# Tuning a nanobody against a plant epimerase/dehydratase domain

How do you grip a surface where acidic, basic and greasy side chains sit side by side? Covering the hydrophobic ones also takes water away from their charged neighbours, which then need new partners. That is the problem at this site on an NAD-dependent epimerase/dehydratase domain-containing protein from flowering plants (Mesangiospermae). All structures and binding changes here come from computation, not from bench experiments.

Target sequence, possibly a single domain of the protein: MSKVCVTGAAGYIASWLVKKLLERGCTVHGTLRNLGDEKKAGLLRGLPGAAERLVLFEADIYDAASFEPAIQGCEFVFLVATPLQHNSGSSKVTTH

Starting nanobody (VHH): EVQLVESGGGLVQPGGSLRLSCAASGRTLSNYDMAWFRQAPGQEREFVAGISWNGRSTLYADSVRGRFTNSRDNSKNTLYLQMNSLRAEDTAVYYCAAPSRYSPKDNFRSGPYAYWGQGTLVTVSS

Predicted complex (target, then binder):
């Protein structure tokens, strides 16, 4: 099973991807800016499989080094845009 | 940024008790696992106690098991360490710490811990 990093893991697209990776039995490293954000952290911890295979890391897009702990040991890294950066609504995700 | 401040240290006789507090500001601690570490002069910093973000899982160093109780009150954004039956070897500066990550495995011993307080001194004098 793969270990995969998903940046901005609480975003609409990113959280769907995290859910799918967990369903496949992957270990997922998800990044958030702030673990104290109960809505975002709680959403991710509530995903099926998360209690066993989801690891969350704090990382800041303005500090590239902050992502290193999350990327370590991962076969793949998915760089997923946050909703605030993509307010254009060009997202292809309509449902899961 | 999480800012952590320990308090409650002091001078106590062997067999006595102290309660340490760790207050946080800047962010809520409700989603952080937390730990206490201590460092005596000339010694390496060592793990004392860990507690999960929801308070349901705890781990203690063997040297303090049965004497120390780690707890948290997320509504007050505060972590506590109740220390009973204190011994001379418990003399140290005590630190609270929080990681910048969450793991379901609850590995409180190794961290990595990103946020540290300045410490509070506990002296057990016989």
């Amino acid at each position: 099973m793969s270990k995969v990093c998903v940046t901005g893991a609480a975003g609409y697209i990113a959280s769907w991807l995290v859910k799918k990776l967990l369903e496949r039995g992957c270990t997922v490293h998800g990044t958030l800016r702030n673990l104290g954000d109960e809505k975002k952290a709680g959403l991710l911890r509530g995903l099926p499989g998360a209690a066993e295979r989801l690891v969350l890391f704090e990382a800041d897009i303005y500090d590239a080094a902050s992502f290193e702990p999350a990327i370590q040991g991962c076969e793949f890294v998915f760089l997923v845009a946050t909703p605030l950066q993509h307010n254009s609504g060009s997202s292809k995700v309509t449902t899961h | 940024e999480v800012q952590l401040v320990e308090s409650g240290g002091g001078l106590v006789q062997p067999g006595g008790s102290l309660r340490l507090s760790c207050a946080a500001s800047g962010r809520t601690l409700s989603n952080y696992d937390m730990a206490w570490f201590r460092q005596a002069p000339g010694q390496e910093r060592e793990f004392v106690a860990g507690i999960s973000w929801n308070g349901r899982s705890t781990l203690y160093a063997d040297s303090v098991r049965g004497r120390f109780t780690n707890s948290r009150d997320n509504s007050k954004n505060t972590l506590y360490l109740q220390m009973n039956s204190l011994r001379a070897e418990d003399t140290a500066v005590y630190y609270c710490a929080a990681p910048s990550r969450y793991s379901p495995k609850d590995n409180f011993r190794s961290g990595p811990y990103a946020y540290w307080g300045q410490g509070t001194l506990v002296t057990v004098s016989s």

Numbering is sequential along each chain, not by an antibody scheme. The target site comprises a loop (Arg33 to Asp37), helical residues including Glu38, Arg45, Ala51 and Glu52, and a strand (Leu54 to Glu58). The nanobody's CDR3 runs along the strand, CDR1 meets the loop, and CDR2 reaches Arg45. Each round makes one mutation in the current lead, the best design so far, and is judged against it.

## Round 1: S100G

S100G in CDR3 gives a poorer predicted binder. The nanobody's Ser100 rests against target Glu58, and their main chains share a hydrogen bond. Glycine could still make that bond, but the variant cannot be placed reliably on the target. Losing the side chain and loosening the backbone may both contribute. The starting design remains the current lead.

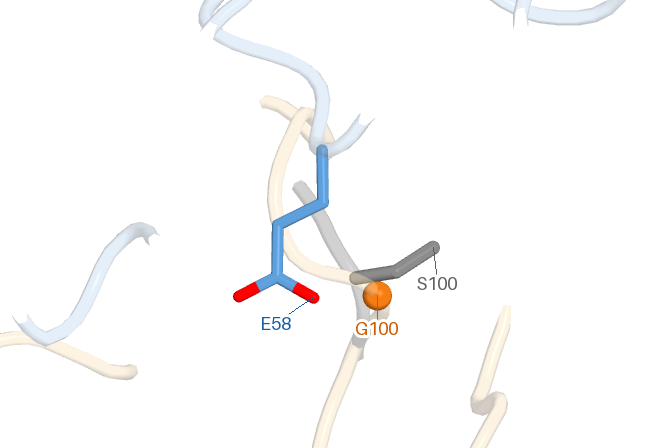
S100G overlaid on the earlier design's pose beside target Glu58, with the old side chain gray, the new one orange and target residues blue. Here and below, any dashes link polar atoms that lie close in one sampled model; the text counts only contacts that most of the models share.

## Round 2: S103D

Changing Ser103 in CDR3 to aspartate is predicted to boost binding. Old and new side chains both lie against target Val55. Elsewhere, the nanobody's Lys105 comes into contact with target Glu52, while its Thr28 loses a hydrogen bond to the backbone of target Gly36. Aspartate often stabilizes turns, so it may help shape the loop, although the contacts do not establish this. S103D joins the current lead.

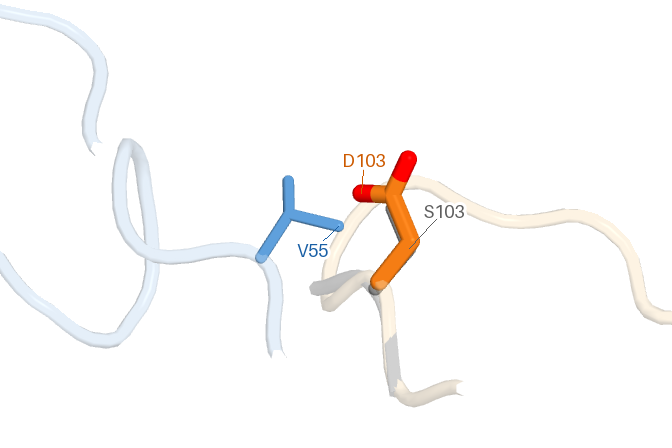
S103D next to target Val55.

## Round 3: Y102L

With Y102L, predicted binding is weaker. Tyr102 in CDR3 lies against target Arg45 and Leu56 and forms a main-chain hydrogen bond with Leu56. The leucine variant has no well-defined binding mode. Leucine is hydrophobic too, but it probably cannot replace the flat ring, which suits both a leucine and the face of an arginine. Tyr102 stays.

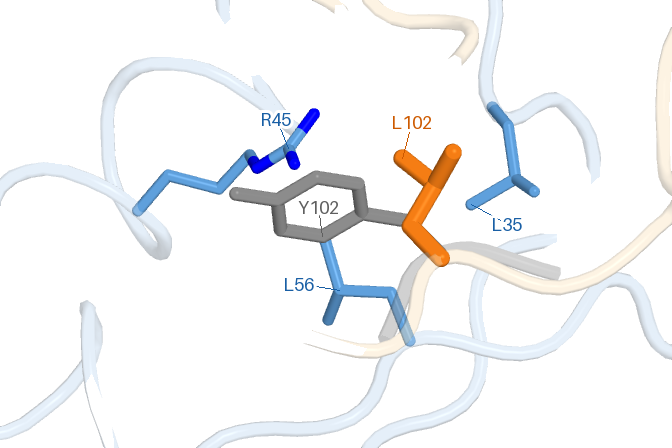
Y102L with target Leu35, Arg45 and Leu56.

## Round 4: R101D

The predicted effect of R101D is strongly negative. Arg101 in CDR3 leans on target Phe57, the kind of aromatic surface that suits a long, flat-ended cation. With aspartate, the model finds no convincing complex. The short side chain likely loses that surface while bringing negative charge near target Glu58. The mutation is dropped.

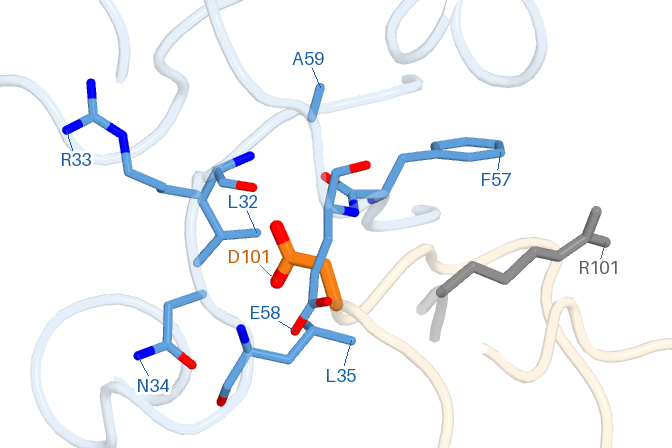
R101D overlaid on the earlier pose, with target residues including Phe57 and Glu58.

## Round 5: D103V

D103V makes a much poorer predicted binder. Since the nanobody's Asp103 touches target Val55, a hydrophobic partner might seem natural, yet the variant's placement becomes uncertain. Valine's branching next to the backbone may fit this bend of CDR3 less well than serine or aspartate does. Asp103 is retained.

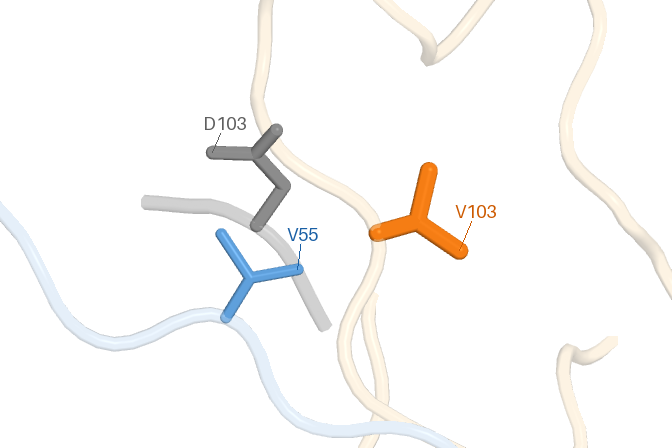
D103V overlaid on the earlier pose beside target Val55.

## Round 6: S100P

Proline at position 100 is predicted to diminish binding sharply. Ser100 touches target Glu58 and pairs with its main chain, whereas the variant yields no dependable arrangement. Proline has no amide hydrogen and restricts backbone angles, so it could disrupt the pairing. Taken with glycine, this suggests a need for ordinary backbone geometry, and serine stays.

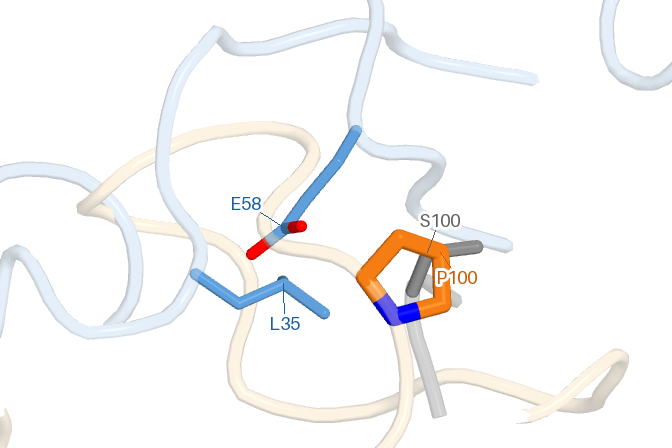
S100P overlaid on the earlier pose, with target Leu35 and Glu58.

## Round 7: Y115S

Predicted binding is far weaker with Y115S. Tyr115, late in CDR3, lies against target Glu58 and hydrogen-bonds to it. The serine variant does not settle clearly on the target. Serine keeps a hydroxyl but presumably cannot carry it far enough without the ring. The current lead is unchanged.

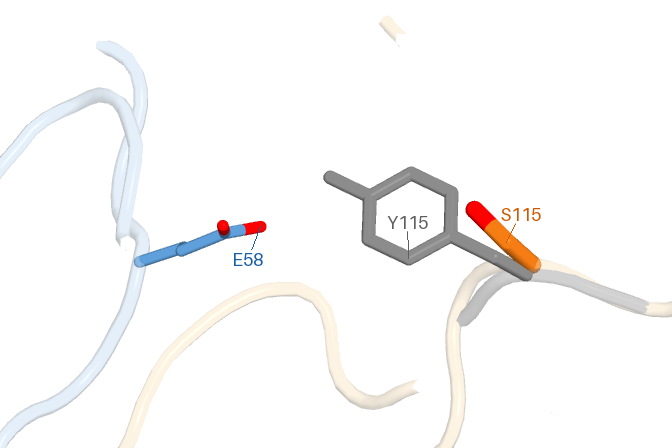
Y115S overlaid on the earlier pose near target Glu58.

## Round 8: D103W

D103W has a large negative predicted effect. The modest contact between the nanobody's Asp103 and target Val55 gives way to a complex too uncertain to interpret. Tryptophan may be too bulky here. With valine also losing, the position appears to prefer a small polar residue, and aspartate is kept.

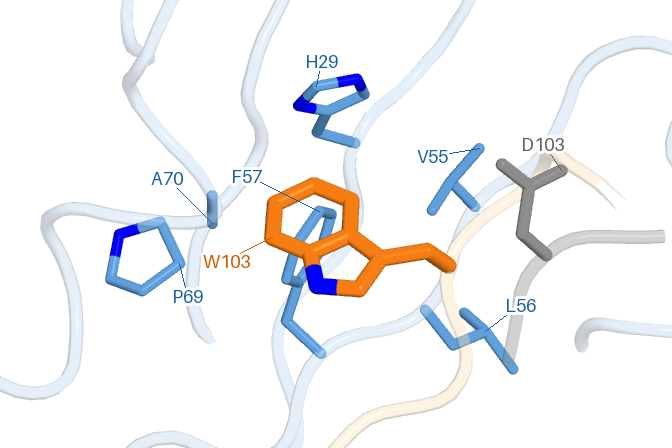
D103W overlaid on the earlier pose, with target residues including His29, Val55 and Phe57.

## Round 9: P104E

The P104E variant is a far poorer predicted binder. Pro104 in CDR3 sits against target Ala51, and no reliable binding mode survives its replacement. Glutamate removes a ring that stiffens the loop and puts an acid near target Glu52, either of which could be responsible. Pro104 remains.

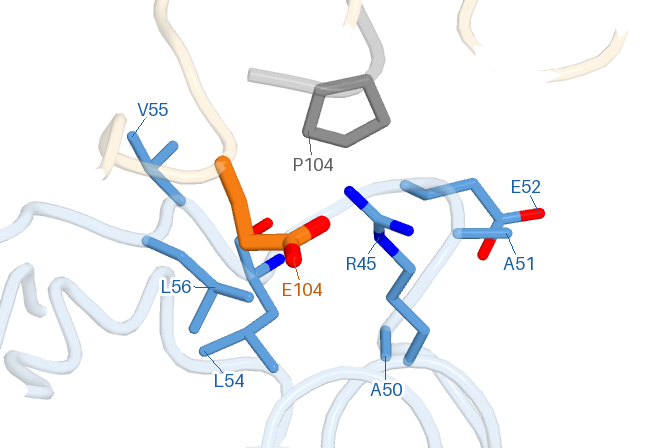
P104E overlaid on the earlier pose, with target residues including Ala51 and Glu52.

## Round 10: Y32F

Y32F in CDR1 is predicted to diminish binding greatly. The nanobody's Tyr32 covers target Leu35 and Gly36 and hydrogen-bonds to Glu58. Phenylalanine lacks only the hydroxyl, yet the model can no longer position the nanobody with confidence. That points to the bond with Glu58 as important, since a partly covered carboxylate needs donors. Tyrosine stays.

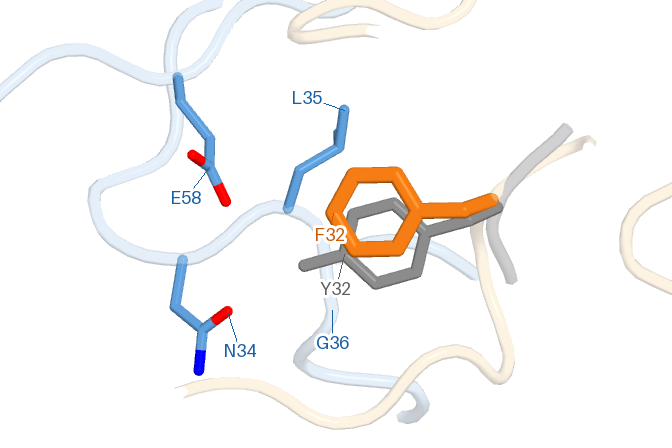
Y32F with target Asn34, Leu35, Gly36 and Glu58.

## Round 11: Y102R

With arginine at position 102, predicted binding is much weaker. Tyr102 lies against target Arg45 and Leu56, while the variant has no trustworthy fit. Like leucine, arginine gives up the aromatic ring, and its positive charge may also repel Arg45. The mutation is not carried forward.

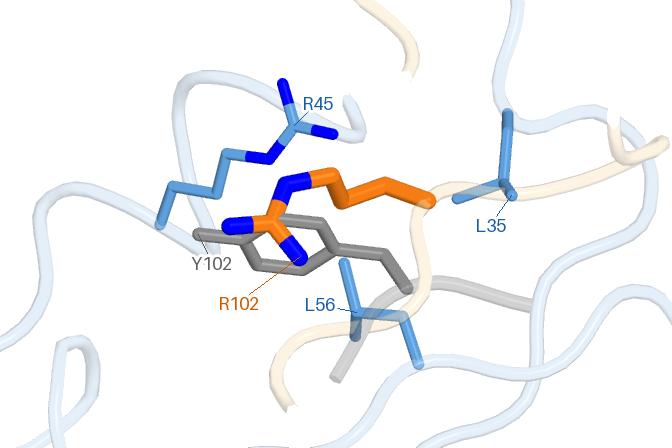
Y102R overlaid on the earlier pose, with target Leu35, Arg45 and Leu56.

## Round 12: N31Q

The predicted effect of N31Q in CDR1 is markedly negative. In the current lead, Asn31 touches target Glu38 and Ala41 and hydrogen-bonds to Arg45 through both its backbone and its side chain. Glutamine offers the same amide on a longer stalk, but leaves the complex poorly defined. The space may be too tight for it, and Asn31 is retained.

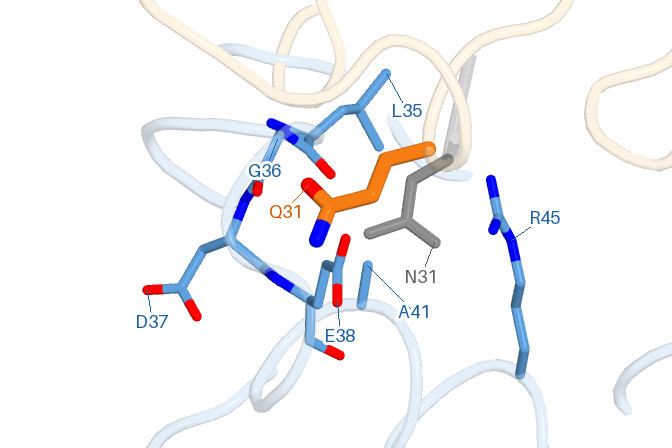
N31Q overlaid on the earlier pose, with target residues including Glu38, Ala41 and Arg45.

## Round 13: L29I

L29I in CDR1 gives a better predicted binder. Neither leucine nor isoleucine touches the target consistently, so the contacts do not explain the gain. One possibility is that isoleucine supports the loop differently from within the nanobody. The current lead now carries L29I and S103D.

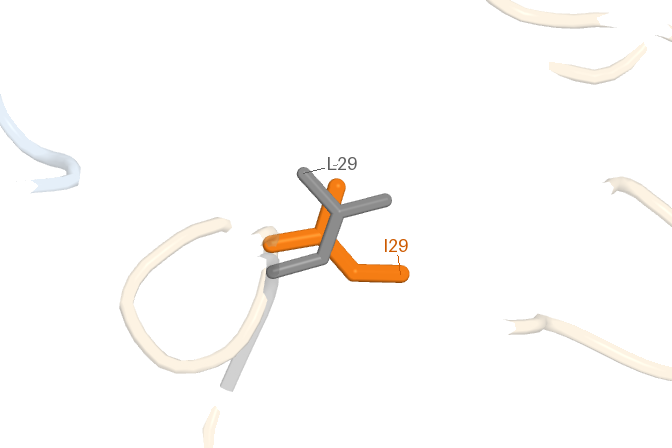
L29I, with no target residue close enough to be drawn.

## Round 14: R27N

R27N is predicted to diminish binding substantially. Arg27 in CDR1 rests on target Asn34 and forms a salt bridge with Glu58. Asparagine only grazes Asn34 and Gly36, and the nanobody moves on the target. Being shorter and neutral, it cannot supply the salt bridge, which probably helps fix the orientation. Arg27 stays.

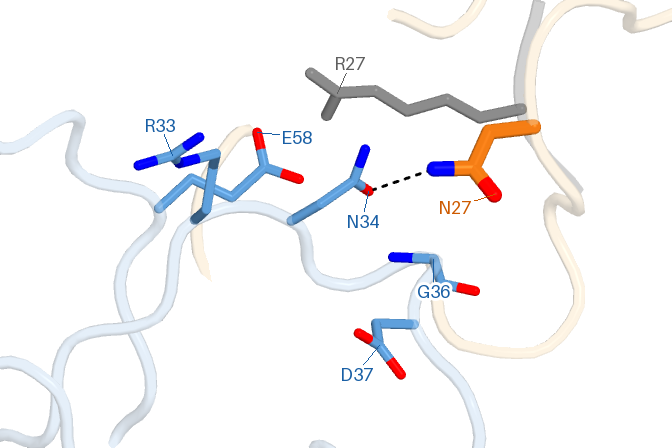
R27N with target residues including Asn34, Gly36 and Glu58.

## Round 15: N31S

Predicted binding is stronger with N31S. In the current lead, Asn31 touches target Glu38 and hydrogen-bonds to the Leu35 backbone and to Arg45. Ser31 keeps only the bond from its own backbone to Arg45, so the gain comes with a loss of contacts. Given the glutamine result, a smaller side chain may simply fit this space better. N31S joins the current lead.

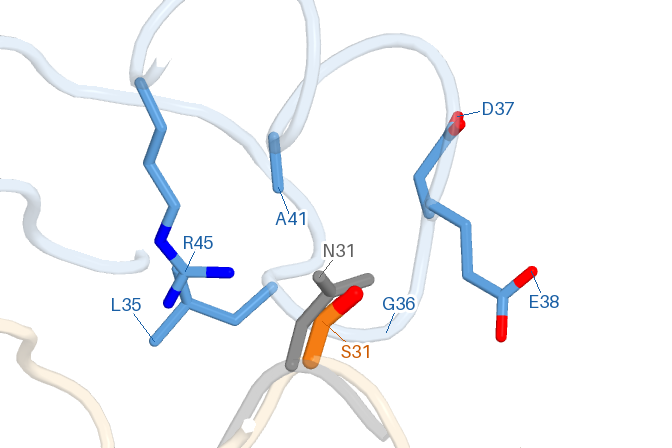
N31S with target residues including Leu35, Glu38 and Arg45.

## Round 16: W53D

W53D in CDR2 yields a much poorer predicted binder. The nanobody's Trp53 lies against target Arg45. Aspartate offers that arginine an opposite charge, yet no credible complex emerges. The broad indole face seems to provide something that a short carboxylate cannot, so tryptophan is kept.

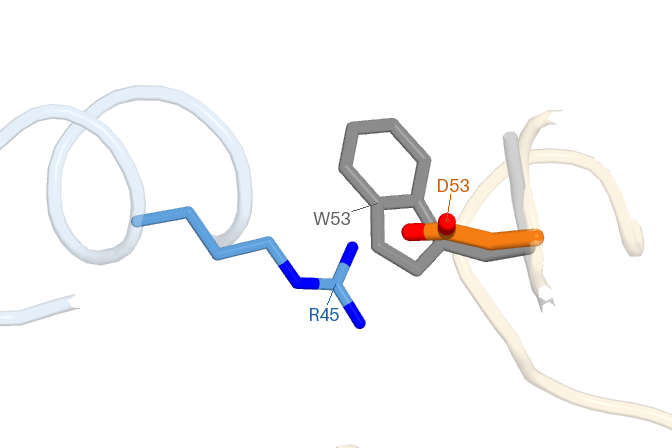
W53D overlaid on the earlier pose beside target Arg45.

## Round 17: R27I

For R27I, the predicted effect is heavily negative. The nanobody's Arg27 touches and hydrogen-bonds to target Asn34, besides its salt bridge with Glu58. Isoleucine keeps no lasting contact with the target, and a new hydrogen bond from the nanobody's Tyr32 to Asn34 does not compensate. Both replacements suggest that reach and positive charge matter here. Arginine remains.

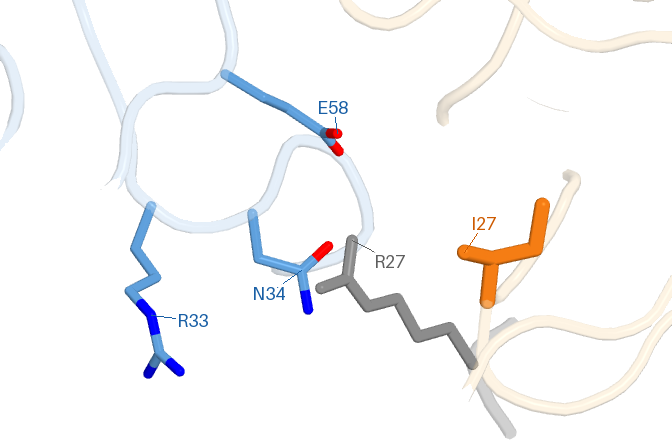
R27I with target Arg33, Asn34 and Glu58.

## Round 18: Y102G

Y102G leaves predicted binding far weaker. Glycine keeps the main-chain hydrogen bond to target Leu56 but loses tyrosine's side-chain contacts with Arg45 and Leu56. The nanobody repositions, and its Pro104, Lys105 and Tyr115 no longer rest against target Ala51, Glu52 and Glu58, respectively. Backbone pairing alone appears insufficient to seat CDR3, so Tyr102 stays.

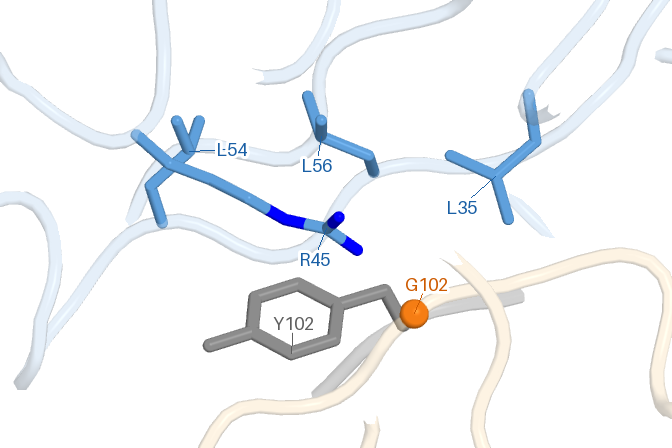
Y102G with target Leu35, Arg45, Leu54 and Leu56.

## The resulting design

The best design combines S103D, L29I and N31S. It is a far better predicted binder than the starting nanobody, although the modelled interface is only moderately confident. It also shows a hydrogen bond from the nanobody's Ser30 to target Glu38 that the start lacks.

Final sequence: EVQLVESGGGLVQPGGSLRLSCAASGRTISSYDMAWFRQAPGQEREFVAGISWNGRSTLYADSVRGRFTNSRDNSKNTLYLQMNSLRAEDTAVYYCAAPSRYDPKDNFRSGPYAYWGQGTLVTVSS

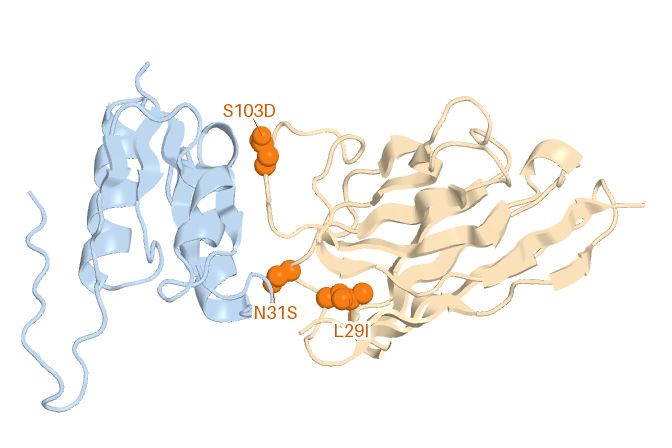
The whole final complex, with the target pale blue, the nanobody pale orange and the side chains that differ from the start as orange spheres.

## What this target wants from a binder

The predictions favor surrounding target Glu58 with a long cation and tyrosine hydroxyls, supplied here by Arg27, Tyr32 and Tyr115. Along the target strand, they favor main-chain pairing from Ser100 to Glu58 and from Tyr102 to Leu56, with the nanobody's Arg101 over Phe57 and Pro104 against Ala51. Against target Arg45, they favor the aromatic faces of Trp53 and Tyr102.

Small polar residues do best at nanobody positions 31 and 103, namely serine and aspartate. Isoleucine is preferred to leucine at 29, apparently through an indirect effect.

The predictions argue against glycine or proline at 100, a longer side chain at 31, hydrophobic residues at 103, and acids at 53, 101 or 104. They also argue against giving up the ring at 102 or trimming any side chain that reaches target Glu58, even by a single hydroxyl.